The target is YpaA, an uncharacterized protein from Lactococcus lactis subsp. lactis. Its site is mostly helical, with a broad stretch rich in leucine beside a smaller group of polar and charged residues.

Target sequence: MTILTIILSLLVALEFFYIMYLETFATSSKTTSRVFNMGKEELERSSVQTLFKNQGIYNGLIGLGLIYAIFFSSAQLEIVRLLLIYIILVALYGSLTSNKKIILTQGGLAILALISSFF

The starting design is an 85-residue minibinder: SEEEELTEEEAEELEEEVEEEKEEIQKELDKAIDEYAEELKELIKSGASIQSIIIVLAIIQLLYLLQNINEAIADAQIEEIEAKK

Modelled complex:
């Protein structure tokens, strides 16, 4: 993998740790409300809290998966590409169902990293 | 605790300070975004490499992420002030 792709993939991992923070640790914050376009009263519902906190762990583990692929895997490029495609597809679904900006805010760096991996 | 208790007026002053600092950082990030957007236009017009264009786009994306993080920091600071009222 080129240095550019490594740097971009690390930035994607850092972004997904931030998303985990919002979803798992700041679930009903103003920022989380703004990012996911959900009212604070809705975010404070017990069922939503449980689902959001769990979703945040999935996102954090994707970030860890990228770190593992970059530094500890012999199939570095293959795993990074798989995780980037996963991120892009999930972000696309979120943009269609929740907030149209999610493809850019959560998938934008992943798109750039994936494109860079072919050059 | 009497050390941490804030009147409504004291809390409003502290919250205004937090908001002002946040807006100052947002303005600096907006300025940086505008500068890199102009660089992007120059790179595209000059037929620069795809790698150069990707780098500038990534910087712009990072600056937007930093604006989001700046909002989150301000939100956390305001919540801390509200807890002391």
């Amino acid at each position: 993998m080129t240095i550019l792709t490594i740097i971009l993939s690390l930035l994607v991992a850092l972004e997904f740790f931030y998303i985990m923070y919002l979803e798992t640790f700041a679930t009903s914050s103003k920022t989380t409300s703004r990012v996911f376009n959900m009212g604070k009263e809705e975010l404070e519902r017990s069922s939503v809290q449980t689902l959001f906190k769990n979703q945040g762990i999935y996102n954090g583990l994707i970030g860890l998966g990228l770190i593992y692929a970059i530094f500890f895997s012999s199939a570095q490029l293959e795993i990074v590409r798989l995780l980037l495609i996963y991120i892009i597809l999930v972000a696309l679904y979120g943009s269609l169902t929740s907030n149209k900006k999610i493809i850019l805010t959560q998938g934008g760096l992943a798109i750039l990293a994936l494109i860079s991996s072919f050059f | 605790s009497e050390e941490e208790e804030l009147t409504e007026e004291e809390a409003e002053e502290l919250e205004e300070e937090v908001e002002e600092e946040k807006e100052e950082i947002q303005k600096e990030l907006d300025k940086a975004i505008d500068e890199y957007a102009e660089e992007l236009k120059e790179l595209i017009k000059s037929g620069a490499s795809i790698q150069s264009i990707i780098i500038v786009l990534a910087i712009i994306q990072l600056l937007y992420l930093l604006q989001n993080i700046n909002e989150a920091i301000a939100d956390a600071q305001i919540e801390e002030i509200e807890a002391k009222k």

Every structure and outcome here comes from computer prediction, and none has been confirmed by experiment. Each trial edits the baseline, the best binder so far. Edited residues lie on the binder's second helix, which faces the target, unless stated otherwise.

## Trial 1: Asn68 and Ile69

Are serine in place of Asn68 and methionine in place of Ile69 deleterious to binding? No; they are predicted to be highly advantageous, and both enter the baseline.

Ser68 keeps asparagine's packing and hydrogen bond with target Tyr18 and adds a bond from its own backbone. Met69 still meets Tyr18 but also reaches target Leu14. Binder Ala72 gains contacts with target Tyr18 and Thr31, while binder Asp75 loses target Lys30 and Arg34. A smaller residue beside a flexible one may let the helix settle closer, though neither edit can be credited alone.

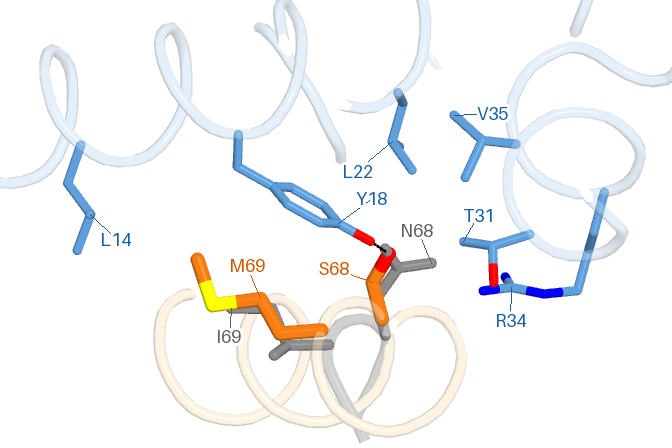
Serine in place of Asn68 and methionine in place of Ile69, with old side chains gray, new ones orange, and target residues including Leu14 and Tyr18 blue. Here and below, any dashes link polar atoms that lie close in one sampled model; the text follows the consensus of the predictions, so the two can differ.

## Trial 2: Lys22, Gln51 and Ala72

With glutamate in place of both Lys22 and Gln51, and serine in place of Ala72, how well does the binder bind? Probably about as well as before, so the baseline stands.

Position 22, on the first helix, makes no lasting contact either way. Glu51 rests against target Phe119, and Ser72 keeps alanine's contacts. Small gains and losses elsewhere, including Met69 leaving target Leu14, may cancel.

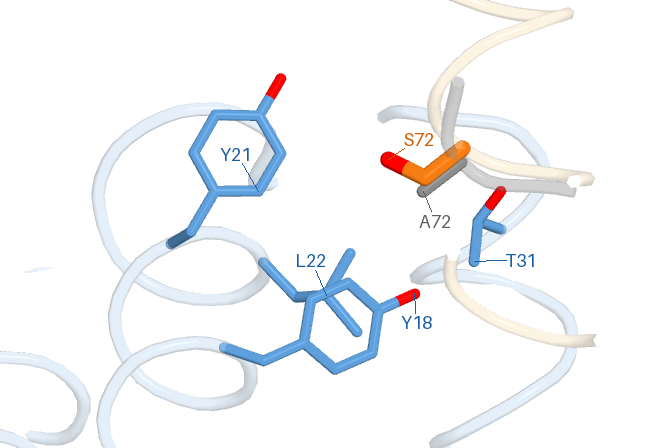
Serine in place of Ala72, with target Tyr18, Tyr21, Leu22 and Thr31.

## Trial 3: Met69 and Glu71

Would a variant with phenylalanine in place of Met69 and alanine in place of Glu71 be preferred? No, the baseline is predicted to bind better.

Phe69 touches target Tyr18 but misses Leu14, and a new bond from the Ala71 backbone to target Thr31 does not rescue the pair. A rigid ring may fit here less well than methionine's pliable chain.

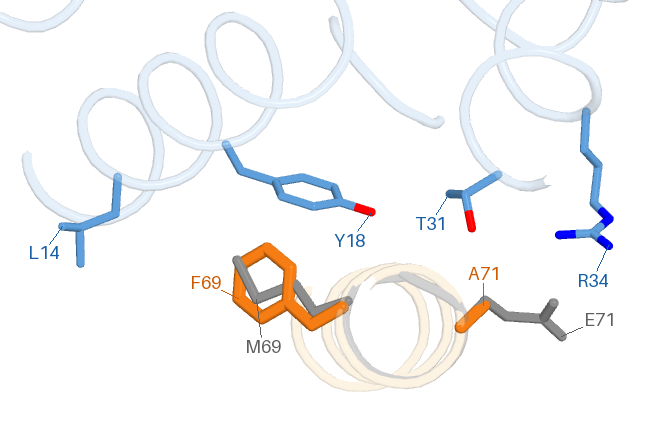
Phenylalanine in place of Met69 and alanine in place of Glu71, with target Leu14, Tyr18, Thr31 and Arg34.

## Trial 4: Ser68

Suppose we put isoleucine in place of Ser68: what happens to binding? Predicted binding falls sharply, and serine stays.

Serine hydrogen-bonds to target Tyr18, whereas the isoleucine variant cannot be placed reliably on the target. Isoleucine has no hydroxyl, and its branched bulk probably crowds this spot.

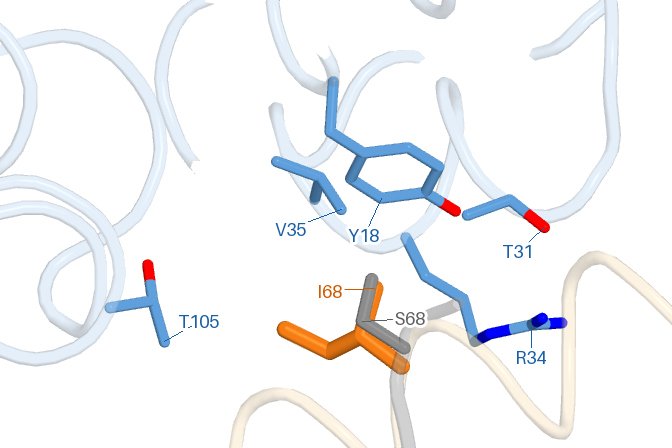
Isoleucine in place of Ser68, with target residues including Tyr18, Thr31 and Val35.

## Trial 5: Met69 and Ala72

How do valine in place of Met69 and asparagine in place of Ala72 change binding? They severely erode it in the prediction, and neither is kept.

Valine falls short of target Leu14. Asn72 adds a hydrogen bond to target Thr31, but both it and Ser68 stop packing against target Tyr18. New polar contacts seem a poor trade for a snug fit around that ring.

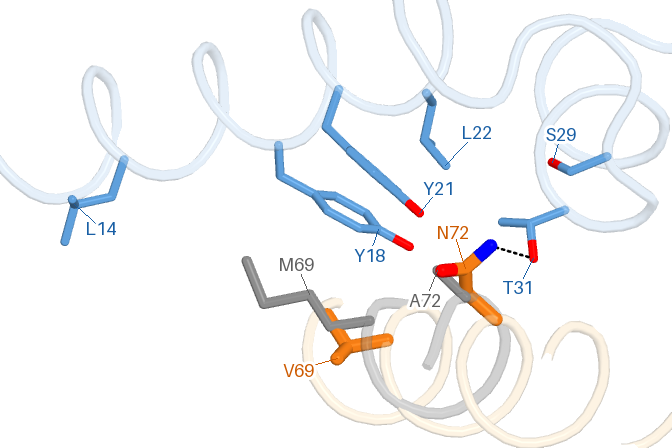
Asparagine in place of Ala72 and valine in place of Met69, with target residues including Leu14, Tyr18 and Thr31.

## Trial 6: Ser68, Ala72 and Asp75

Is it harmful to put glycine in place of Ser68, serine in place of Ala72 and glutamate in place of Asp75? Yes, modelled binding weakens, so the baseline holds.

Gly68 retains only the backbone bond to target Tyr18. Ser72 bonds to Tyr18 but leaves target Thr31, while the longer Glu75 extends to target Ser29 and Lys30. Losing the Ser68 side chain may outweigh the gains, although the edits are not separated.

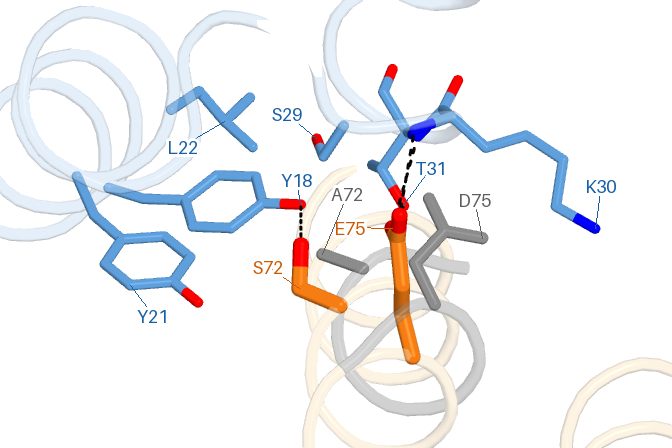
Glutamate in place of Asp75 and serine in place of Ala72, with target residues including Tyr18, Ser29, Lys30 and Thr31.

## Trial 7: Gln61

With leucine in place of Gln61, how well does the binder bind? Probably better than before, and leucine joins the baseline.

Both side chains lie against target Gly108 and Leu109, a nonpolar surface that presumably suits leucine better than an amide. Farther along the helix, Glu71 gains a salt bridge with target Arg34.

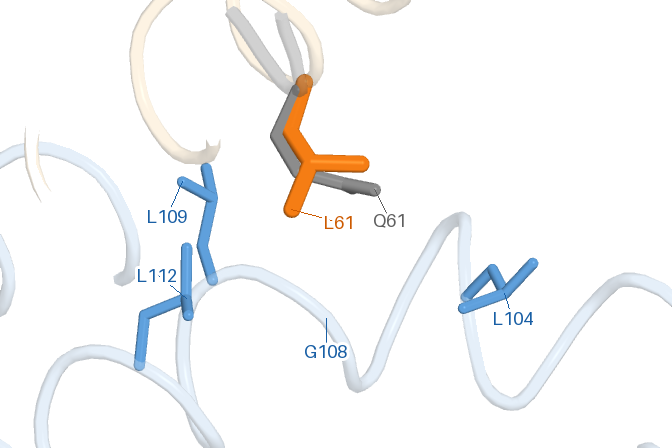
Leucine in place of Gln61, with target Leu104, Gly108, Leu109 and Leu112.

## Trial 8: Glu35, Leu40 and Leu62

Would lysine in place of Glu35, alanine in place of Leu40 and phenylalanine in place of Leu62 be preferred over the baseline? Yes, the variant is predicted to bind slightly better, and all three carry forward.

Positions 35 and 40, on the first helix, have no persistent target contact. Leu62 only grazes target Leu11, whereas the larger Phe62 packs against it. Binder Gln51 and Leu61 also pick up target Leu4 and Leu112, respectively. The ring is the likeliest contributor, but it is not tested alone.

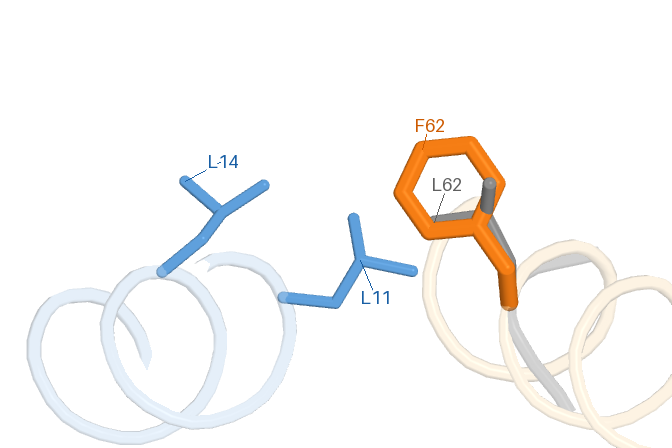
Phenylalanine in place of Leu62, with target Leu11 and Leu14.

## Trial 9: Met69, Glu71 and Asp75

What happens if we introduce phenylalanine in place of Met69, aspartate in place of Glu71 and glutamine in place of Asp75? Expected binding drops steeply, and the edits are discarded.

The old residues engage target Leu14, Tyr18, Arg34 and Thr31. Disturbing all these contacts together may be too much, but no dependable arrangement emerges to show why.

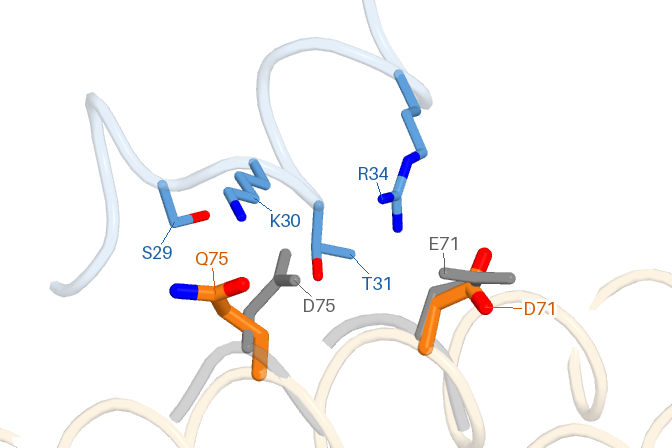
Glutamine in place of Asp75 and aspartate in place of Glu71, with target Ser29, Lys30, Thr31 and Arg34.

## Trial 10: Ala58 and Met69

Briefly, how do isoleucine in place of Ala58 and alanine in place of Met69 change binding? They greatly erode predicted binding, so the baseline remains.

Ala58 skims target Leu8, Leu109 and Leu112, where isoleucine may lack room, and Ala69 lacks methionine's reach toward target Leu14 and Tyr18. The variant's placement is uncertain, so both explanations are tentative.

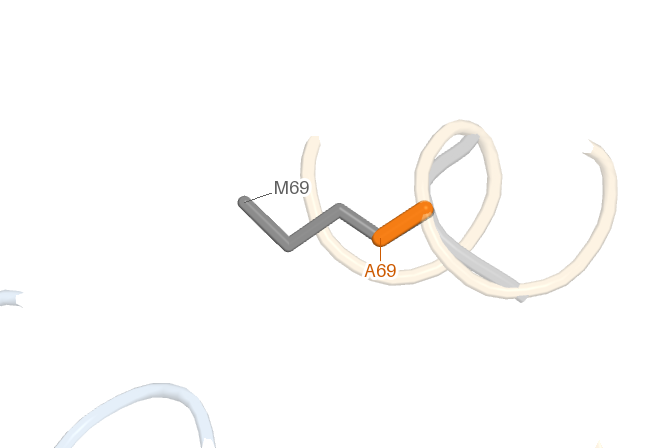
Alanine in place of Met69, with the old binder overlaid on the new pose and no target residue near enough to draw.

## Trial 11: Glu71

Is histidine in place of Glu71 deleterious? No, it is predicted to be about neutral, and the baseline keeps glutamate.

The salt bridge with target Arg34 gives way to a bond from the histidine's backbone to target Thr31. This suggests the bridge is dispensable, as charge pairs open to water often are.

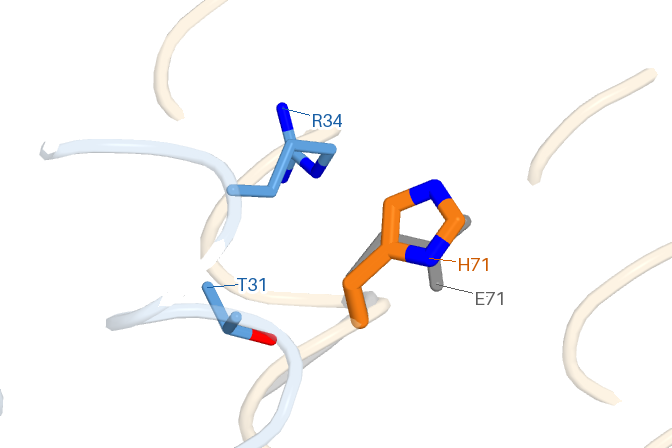
Histidine in place of Glu71, with target Thr31 and Arg34.

## Trial 12: Gln51

After putting isoleucine in place of Gln51, how well does the binder bind? Probably much as before, and the edit is not retained.

Ile51 keeps target Leu4 and adds Phe119, but binder Leu61 loses target Leu112, perhaps offsetting the gain.

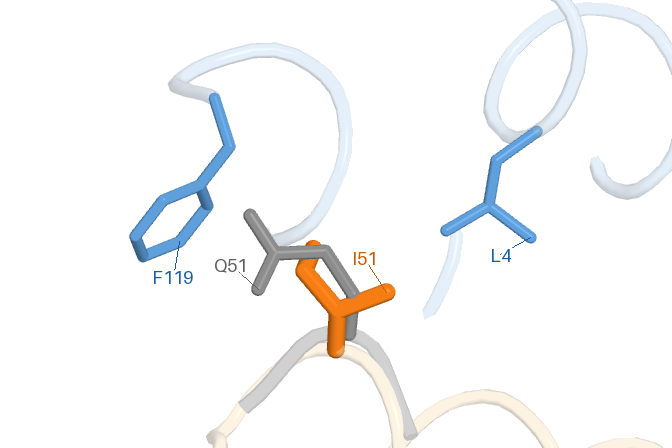
Isoleucine in place of Gln51, with target Leu4 and Phe119.

## Trial 13: Leu65

Would lysine in place of Leu65 be preferred for engaging the target? No, the baseline is predicted to bind far better.

Leu65 packs against target Glu15 and Tyr18. Lysine might seem a natural partner for that glutamate, yet the variant finds no convincing fit. Burying a charge and losing leucine's shape probably cost more than pairing could repay.

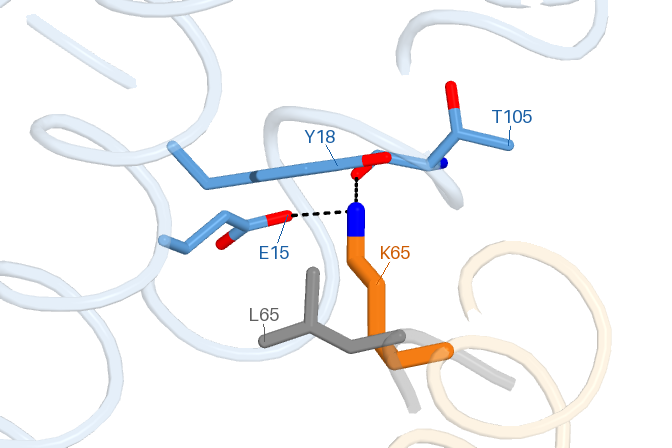
Lysine in place of Leu65, with target Glu15, Tyr18 and Thr105.

## Trial 14: Leu61, Ser68 and Met69

Suppose we put glutamine in place of Leu61, aspartate in place of Ser68 and isoleucine in place of Met69: what happens? Computed binding decreases greatly, and none is adopted.

Gln61 loses target Leu112, and Ile69 loses target Leu14. Asp68 preserves the bonds to target Tyr18, but binder Ala72 parts from Tyr18 and Thr31. Undoing two earlier edits while placing a charge against the ring plausibly explains the decline.

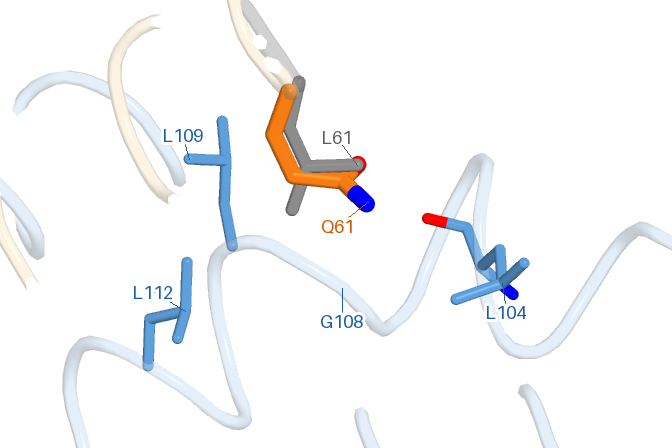
Glutamine in place of Leu61, with target Leu104, Gly108, Leu109 and Leu112.

## Trial 15: Gln51

In short, how does phenylalanine in place of Gln51 change binding? It leaves predicted binding about as it is, and glutamine stays.

Like isoleucine, the ring touches target Leu4 and Phe119, while other binder residues lose contacts with target Leu4, Leu112 and Ile115. A nonpolar side chain here appears merely to redistribute packing.

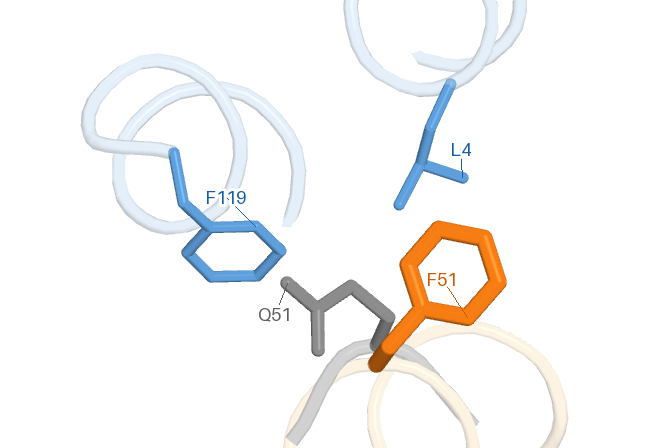
Phenylalanine in place of Gln51, with target Leu4 and Phe119.

## What does YpaA want from a binder?

The best design is the baseline from trial 8, predicted to bind far better than the start, with a confidently modelled interface. It carries Lys35, Ala40, Leu61, Phe62, Ser68 and Met69.

Final sequence: SEEEELTEEEAEELEEEVEEEKEEIQKELDKAIDKYAEEAKELIKSGASIQSIIIVLAIILFLYLLQSMNEAIADAQIEEIEAKK

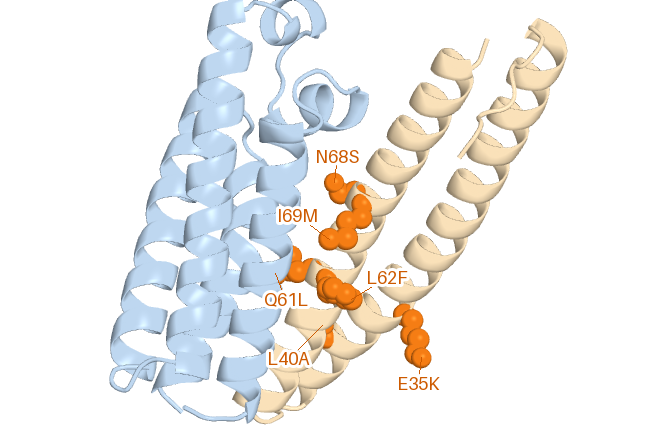
The final complex, with the target pale blue, the binder pale orange, and side chains that differ from the start as orange spheres.

The predictions favor a helix with a long nonpolar face. Binder Ile50, Ile54, Ile55 and Leu57, never edited, cover target Leu4, Leu112, Ile115, Ser116 and Phe119. Leucine is preferred to glutamine at binder position 61, and phenylalanine at 62 may add a little.

Around target Tyr18, they favor leucine at binder position 65, a small polar serine at 68, a long flexible methionine at 69 and a small residue at 72, with Asp75 bonding to target Thr31 nearby. Binder positions 51 and 71 tolerate the single edits tried, without benefit.

They argue against lysine at 65 and isoleucine at 68. Every variant that replaces Met69 also fares worse, though always alongside other edits, and extra hydrogen bonds or salt bridges near target Thr31 and Arg34 do not appear to make up for poorer packing around Tyr18.